Scientist: The target is a CENP-V/GFA domain-containing protein: MKLEGSCHCQAVRFSLESAQPYPFMRCYCSICRKTAGGGGYAINLGGDYRTLQVEGREHVSVYQARLTDPATGEVRTSEGRRHFCGLCASALWLWDPTWPDLVHPFASAIDTELPVPPEHTHLMLDSKASWVEPQVQGHDRCFAEYPDESFAQWHQRLGLGG

The starting design is a 77-residue minibinder: QDDDDDDDFDELLRRRGGRSSSRRKFEMFKRMIKMLMRIIKRLKKDGNPDNREIIEILEKMIKRLRKAAENLIFFIF

Modelled complex:
Amino acid sequence: MKLEGSCHCQAVRFSLESAQPYPFMRCYCSICRKTAGGGGYAINLGGDYRTLQVEGREHVSVYQARLTDPATGEVRTSEGRRHFCGLCASALWLWDPTWPDLVHPFASAIDTELPVPPEHTHLMLDSKASWVEPQVQGHDRCFAEYPDESFAQWHQRLGLGG
Amino acid sequence: QDDDDDDDFDELLRRRGGRSSSRRKFEMFKRMIKMLMRIIKRLKKDGNPDNREIIEILEKMIKRLRKAAENLIFFIF
């Protein structure tokens, strides 16, 4: 499925192909909720980096999170590159060179009408803001930290993958 | 029925809270991939044509590691 996205000010526009277009994943981690979250979480999608086309790349800014190892206290820079519009601050996509063929646009930046997921996955609930009440329904899956299936496996399990 | 539903939800949150084994596994895969990428970069810079077969083996290992870590990819967020 071709996805088209943009920042609020339209200075950055992009497109990519996604075999996993369902916006099912709600990440409540402190990085996602602070950099891309409007309701206390961000929704990340899966996509093919090799198909990514960008207009207005000169307006794209990049953030790499600083991470603290809880066992040693050591601080390091995450390899994950969170792309955002430098003019309007809109979160756009995440890319990590460790998995160079994958790209993860934020659903909030996608202008293409996305399919409605039959269930949601709520992850990093241990990191949620105190005022957030996750809207957990029916067959939703909840994780204090991370889930045990990929974007592709979620779609395959539900018969939704391409 | 209601009691079962409430217990299941609370138990799922407690059982998954504070678990670090998946994080350690993800970090292990990521370290292995990064190490292999550095070795390949060094072998390519060397320019020795005898390294071609070794580089291909290492690239296949990286592909397998990336696939094996696919269900842990959420740790990049």

How does it sit?

Colleague: The binder's second helix lays Phe26, Lys30 and Ile33 against the target's Thr98–Trp99 loop, which binder Arg66 also grips from the third helix. Binder Glu27, Lys30 and Lys34 form salt bridges with target Arg76, Asp96 and Glu79, respectively. The binder's hydrophobic tail, Ile73 to Phe77, spreads over target residues including Leu94, Tyr146 and Phe151. All structures and outcomes here are model predictions, untested by experiment. Each mutant alters the incumbent, the best binder so far, and is compared with it.

Scientist: What is the expected outcome of Lys34 to Asp with Asn71 to Phe?

Colleague: Probably diminished binding, so the start remains the incumbent. No reliable pose emerges. Lys34 pairs with target Glu79, which aspartate could repel, though burdening the lightly engaged position 71 with a ring may also matter.

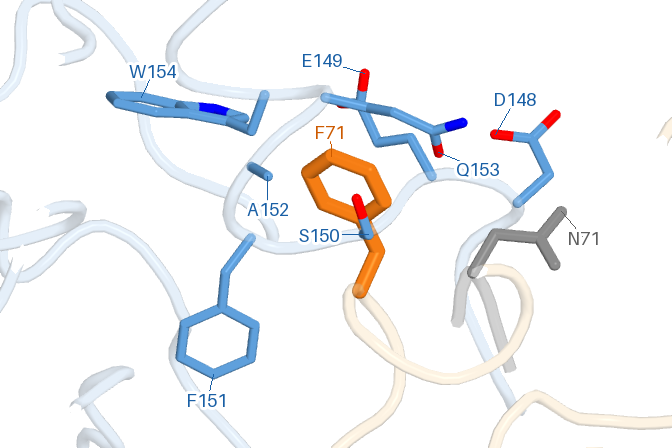
Asn71 to Phe, overlaid on the earlier pose near target Asp148 to Trp154, with the old side chain gray, the new orange and target residues blue. Throughout, dashed lines are the polar contacts of just the one model drawn; only those that persist from model to model count as bonds in the text.

Scientist: Phe26 to Tyr, Lys34 to Val and Phe77 to Gln would impair recognition. True?

Colleague: Not true; predicted recognition improves, making this the incumbent. Tyr26 keeps the contact with target Trp99 and adds a hydrogen bond, while Val34 gives up the Glu79 salt bridge. As the pose shifts, Gln77 leaves phenylalanine's site around target Leu94 and Phe151, meets Ile31 and hydrogen-bonds through its backbone to Ser78. No replacement can be credited alone.

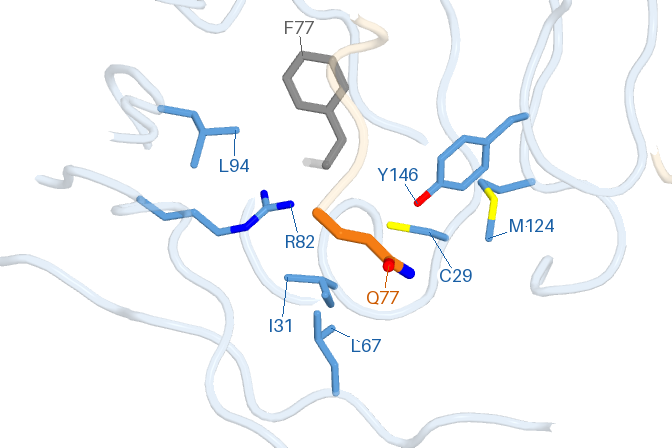
Phe77 to Gln, with target Ile31, Leu67, Leu94 and Tyr146.

Scientist: Does binding rise after Phe74 to Ile and Ile76 to Phe?

Colleague: No, it falls sharply in the prediction. Phe74 lies along target Pro147 to Ser150; in the shifted pose, isoleucine meets His104 and Phe151 instead. Phe76 leans on target Tyr146, apparently without compensating.

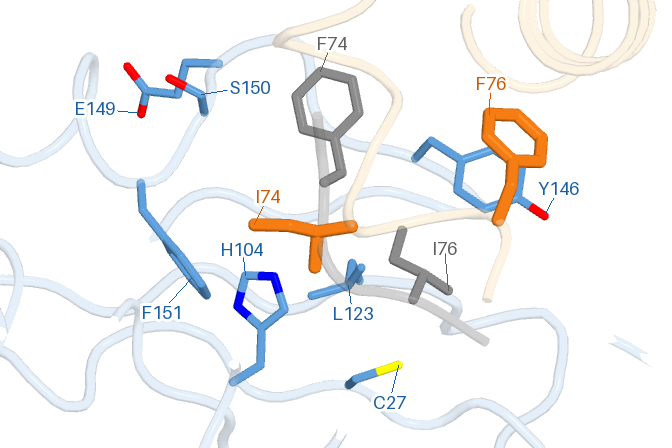
Phe74 to Ile and Ile76 to Phe, with target His104, Tyr146 and Phe151.

Scientist: What should we expect from Leu13 to Gln, Glu27 to Phe and Arg31 to Asn?

Colleague: Probably unchanged binding, so the incumbent stays. The pose moves, and position 27 trades its salt bridge with target Arg76 for contact with Tyr146, perhaps an even exchange. Positions 13 and 31 have little contact either way.

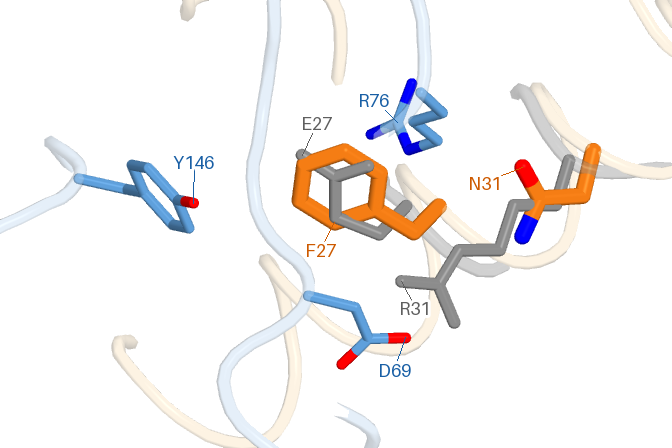
Glu27 to Phe and Arg31 to Asn, with target Asp69, Arg76 and Tyr146.

Scientist: Would Arg23 to Phe with Leu72 to Tyr impair recognition?

Colleague: No, modelled recognition improves, and both are carried forward. Position 23 loses its salt bridge to target Glu145 but stays against Tyr146, where an aromatic partner may fit better. Binder Lys30 also gains contact with target Trp99 and a salt bridge to Glu79. Neither residue at 72 steadily touches the target.

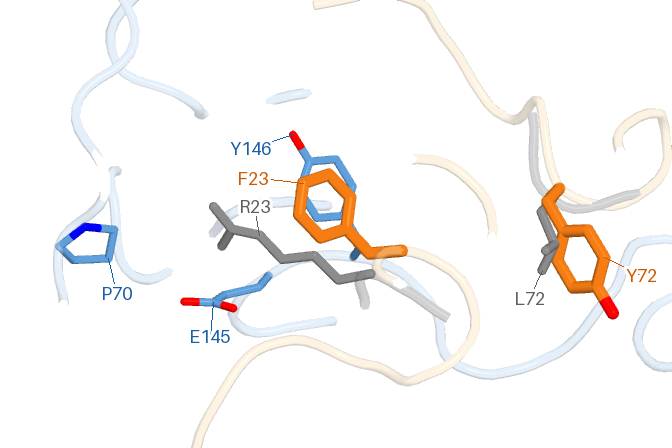
Arg23 to Phe and Leu72 to Tyr, with target Pro70, Glu145 and Tyr146.

Scientist: Is binding stronger after Arg66 to Thr and Phe75 to Val?

Colleague: No, it is predicted to be far weaker, with no dependable pose. Arg66 hydrogen-bonds to the backbone of target Pro97 and Thr98 and rests against Trp99 and Pro100. Phe75 contacts target Cys27, Leu123 and Tyr146. Both replacements probably lack the reach.

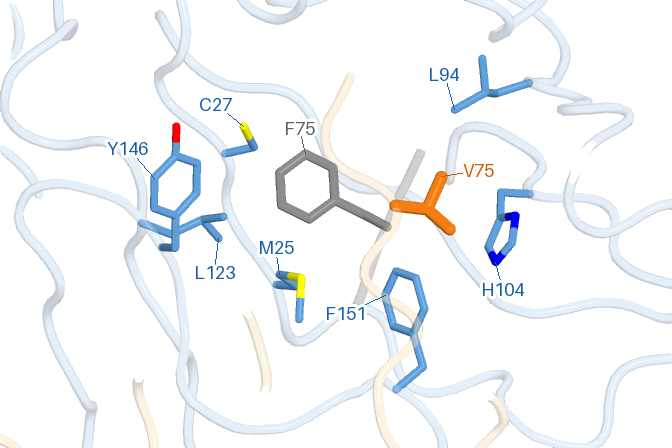
Phe75 to Val, with target Cys27, Leu123 and Tyr146.

Scientist: What is the likely outcome of Phe74 to Lys, Phe75 to Met and Ile76 to Asn?

Colleague: Probably much diminished binding, and the placement becomes uncertain. The tail loses both rings and the isoleucine touching target His104, plausibly too much nonpolar surface at once.

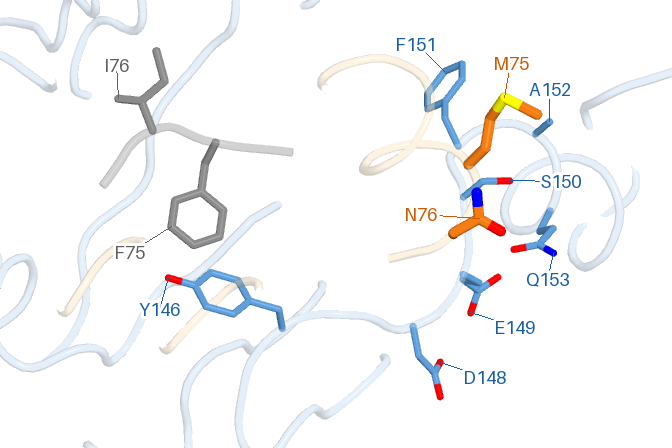
Ile76 to Asn and Phe75 to Met, overlaid on the earlier pose near target Tyr146 and Phe151.

Scientist: Gly18 to Asn, Tyr26 to Thr and Phe74 to Leu would impair recognition. True?

Colleague: True, severely so in the model. Thr26 no longer reaches target Trp99, and binder Lys30 loses both Trp99 and its Glu79 salt bridge. Leu74 keeps target Pro147 and Ser150 but drops Glu149. Position 18 is peripheral, so the missing rings are likelier causes.

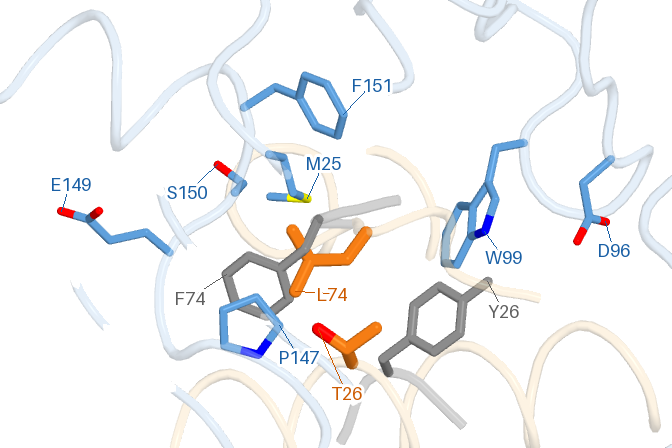
Phe74 to Leu and Tyr26 to Thr, with target Trp99, Pro147 and Ser150.

Scientist: Does binding rise with Ile33 to Ser, Arg38 to His and Ile76 to Ser?

Colleague: No, computed binding drops steeply, without a trustworthy pose. Ile33 covers target Thr98 and Trp99, and Ile76 touches His104; small, polar serines would replace little of that surface. Arg38 only grazes target Glu79.

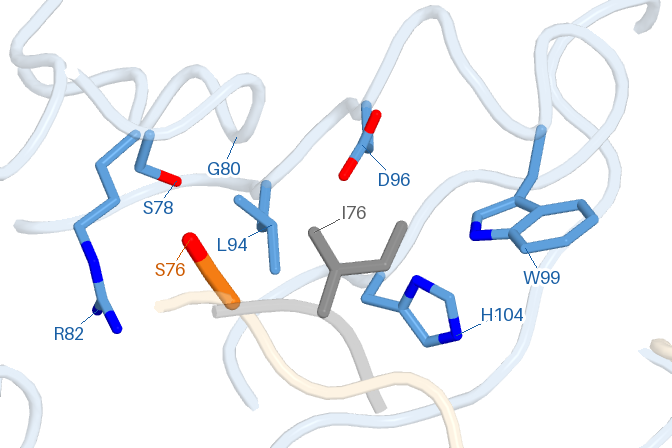
Ile76 to Ser, with target Leu94, Trp99 and His104.

Scientist: What do you expect of Val34 to Phe with Ile76 to Ser?

Colleague: Probably diminished binding. Phe34 touches target Glu79 just as valine does, finding no new partner. Ser76 leaves target His104 and merely brushes Arg82 and Leu94, which may explain the decline.

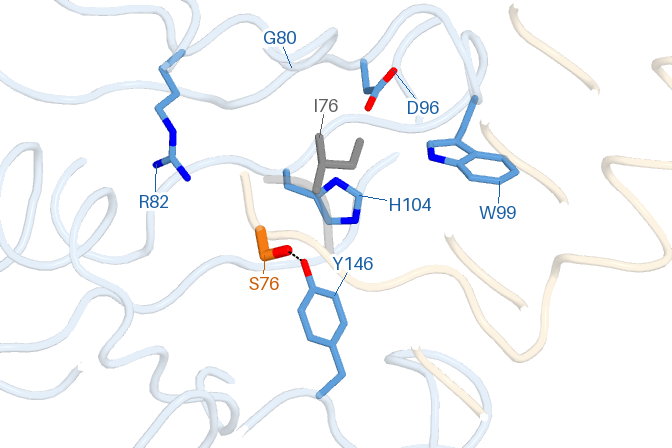
Ile76 to Ser, with target Arg82, Asp96 and His104.

Scientist: Would recognition suffer from Arg19 to Phe and Lys30 to Leu?

Colleague: Yes, greatly, by the prediction. Leu30 still lies against target Thr98 and Trp99 but cannot form lysine's salt bridges to Glu79 and Asp96. Arg19 has only faint contacts to lose, so the charge at 30 looks important.

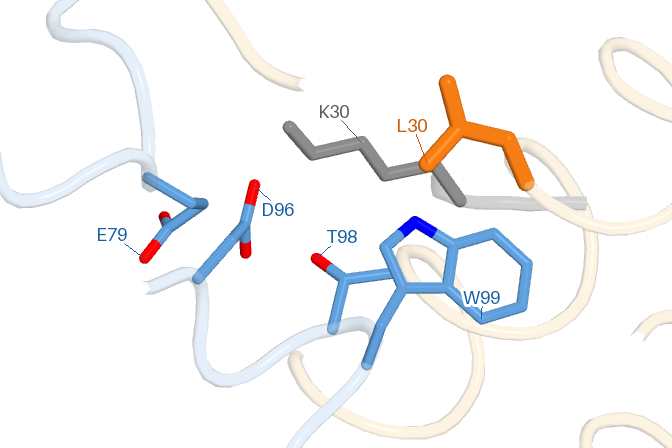
Lys30 to Leu, with target Glu79, Asp96, Thr98 and Trp99.

Scientist: Does binding rise after Ser22 to Arg and Asn71 to Leu?

Colleague: No, predicted binding falls. Arg22 gains a hydrogen bond to the backbone of target Asp148, while Leu71 stays marginal. Target Glu79 switches its salt bridge from binder Lys30 to Arg38, possibly a poor trade.

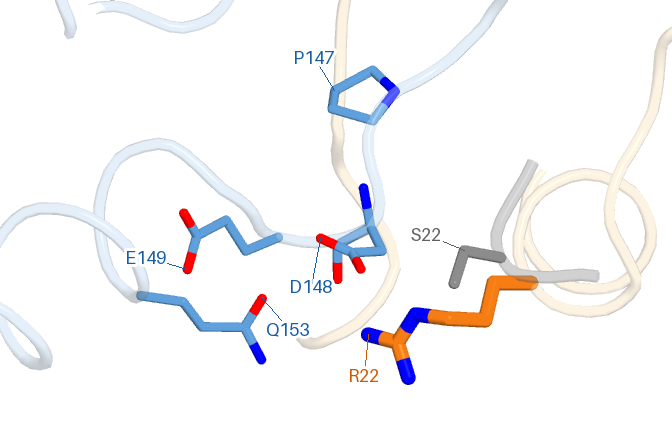
Ser22 to Arg, with target Asp148 and Gln153.

Scientist: What is the expected result of Ser22 to Tyr with Arg66 to Val?

Colleague: Probably far weaker binding, with no credible pose. Valine's side chain cannot supply arginine's hydrogen bonds to the target backbone at Pro97 and Thr98. Ser22 just skims target Asp148, though a bulky tyrosine there could contribute.

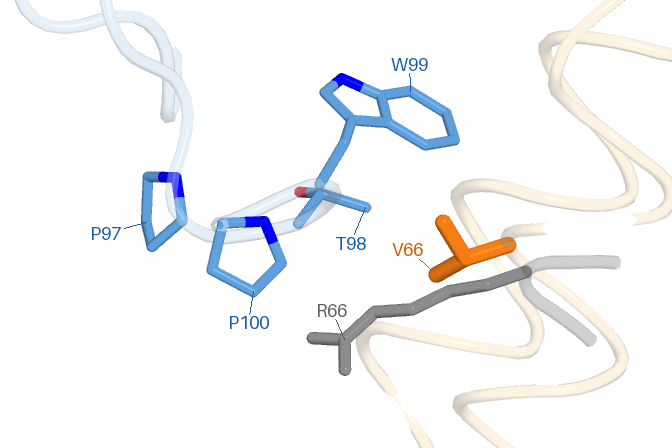
Arg66 to Val, with target Pro97, Thr98, Trp99 and Pro100.

Scientist: Asp50 to Arg with Ile76 to Asp would impair recognition. True?

Colleague: Not true; predicted recognition improves, giving a new incumbent. Position 50 has no steady target contact before or after. Asp76 leaves target His104 for Tyr146 and sits near Asp96, a like charge, so its own contacts hardly explain the gain. The shifted pose may: binder Ser22 now hydrogen-bonds to target Gln153, the Asn71 backbone bonds to target Ser150, and Phe75 reaches target Cys32.

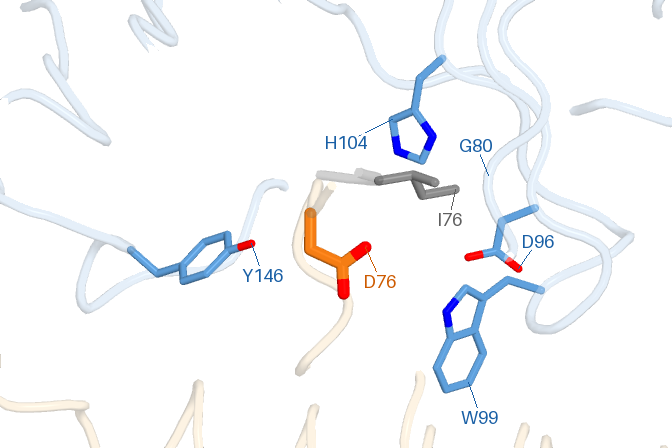
Ile76 to Asp, with target Asp96, His104 and Tyr146.

Scientist: Does binding strengthen with Ser22 to Asn and Met28 to Val?

Colleague: No, it weakens in the model. Position 22 swaps its hydrogen bond to target Gln153 for one to the Asp148 backbone, and binder Lys30 slips off target Trp99. Position 28 makes no steady contact, though valine may suit its helix less well.

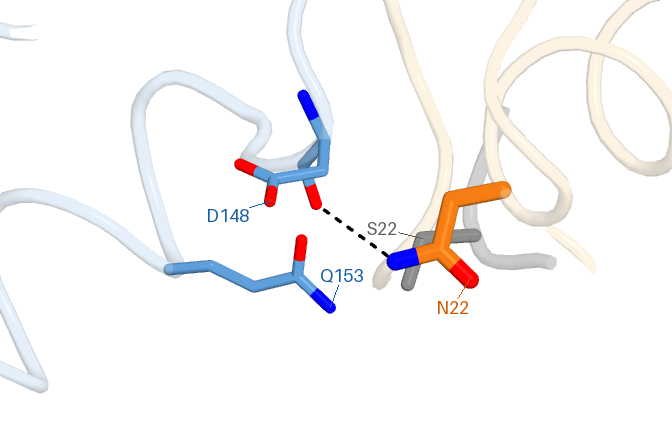
Ser22 to Asn, with target Asp148 and Gln153.

Scientist: What is the likely effect of Ser20 to Thr and Gln77 to Leu?

Colleague: Probably diminished binding. Thr20 loses serine's contact with target Asp148. Leu77 settles against target Cys29, Met124 and Tyr146, abandoning Ile31, Leu67 and the hydrogen bonds that Gln77's backbone makes to Ser78 and Tyr146. Added hydrophobicity seems not to repay those losses.

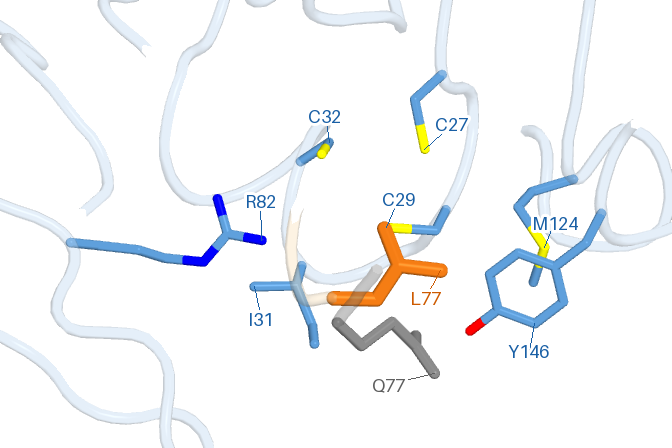
Gln77 to Leu, with target Cys29, Ile31, Met124 and Tyr146.

Scientist: Would Arg15 to Ser, Arg19 to Asn and Phe23 to Arg impair recognition?

Colleague: Yes, the predicted loss is large. Position 15 loses its backbone hydrogen bond with target Ala144. Arg23 takes over the target Glu145 salt bridge from position 19, where asparagine bonds to the Tyr146 backbone instead. The pose shifts, breaking binder Ser22's bond to target Gln153 and Lys30's bridge to target Glu79. This fits a preference for phenylalanine at 23 without isolating it.

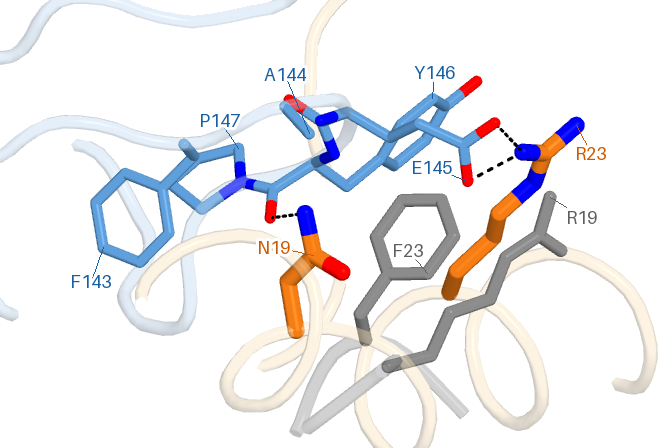
Arg19 to Asn and Phe23 to Arg, with target Glu145 and Tyr146.

Scientist: Does binding rise after Asp8 to Glu and Met32 to Ala?

Colleague: No, computed binding stays about level, and neither is kept. Both positions lack steady target contacts, and the few contacts that change elsewhere apparently matter little overall.

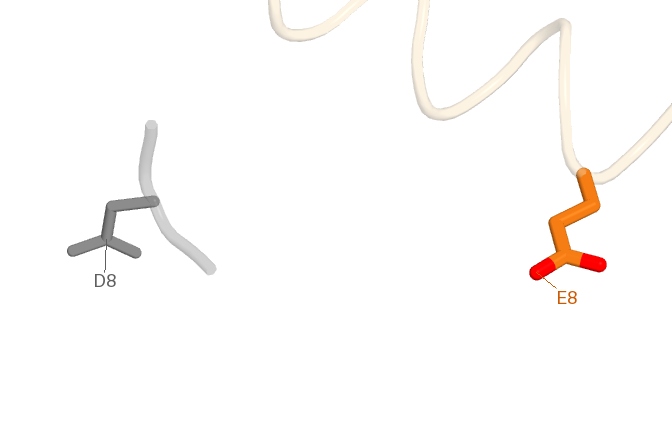
Asp8 to Glu, with the old binder overlaid on the new pose and no target residue close enough to draw.

Scientist: What is the expected outcome of Lys30 to Asn with Arg66 to Met?

Colleague: Probably greatly diminished binding, with no convincing pose. Asparagine lacks the charge to pair with target Glu79 and Asp96. Methionine is long, but cannot donate arginine's hydrogen bonds to target Pro97 and Thr98.

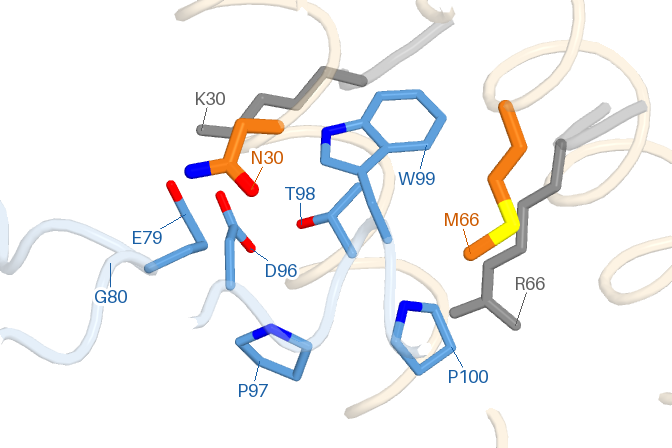
Arg66 to Met and Lys30 to Asn, overlaid on the earlier pose near target Glu79 and Asp96 to Pro100.

Scientist: Which design is best overall?

Colleague: The incumbent carrying Arg23 to Phe, Phe26 to Tyr, Lys34 to Val, Asp50 to Arg, Leu72 to Tyr, Ile76 to Asp and Phe77 to Gln. It is predicted to bind far better than the start, with a confidently modelled interface. Its sequence is: QDDDDDDDFDELLRRRGGRSSSFRKYEMFKRMIVMLMRIIKRLKKDGNPRNREIIEILEKMIKRLRKAAENYIFFDQ

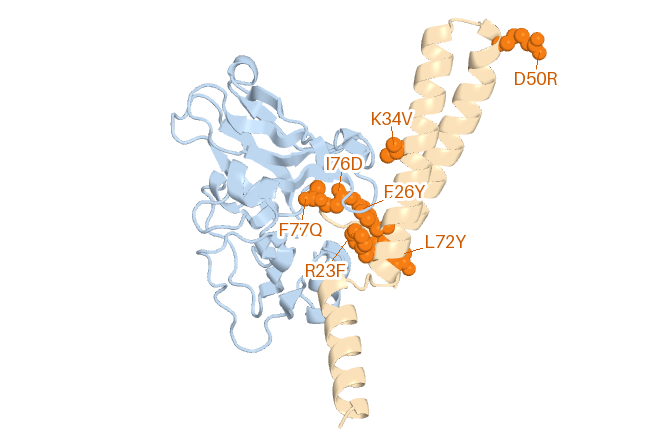
The whole final complex, with the target pale blue, the binder pale orange and side chains that differ from the start as orange spheres.

Scientist: What does this target want from a binder?

Colleague: The predictions favor surrounding the target's Asp96 to Pro100 loop with an aromatic ring at binder position 26, a hydrophobic side chain at 33, lysine at 30 for the neighboring acids and arginine at 66 for the backbone carbonyls. Along target Tyr146 to Gln153, they favor phenylalanines at 23, 74 and 75 and a small hydrogen-bonding serine at 22. The tail's end can be polar, with Asp76 and Gln77, although serine at 76 is not favored.

They argue against removing the positive charge at 30 or 66, shrinking the rings at 26, 74 and 75, or assuming that extra hydrophobic bulk helps. Because replacements come in groups, each single-position preference remains an inference.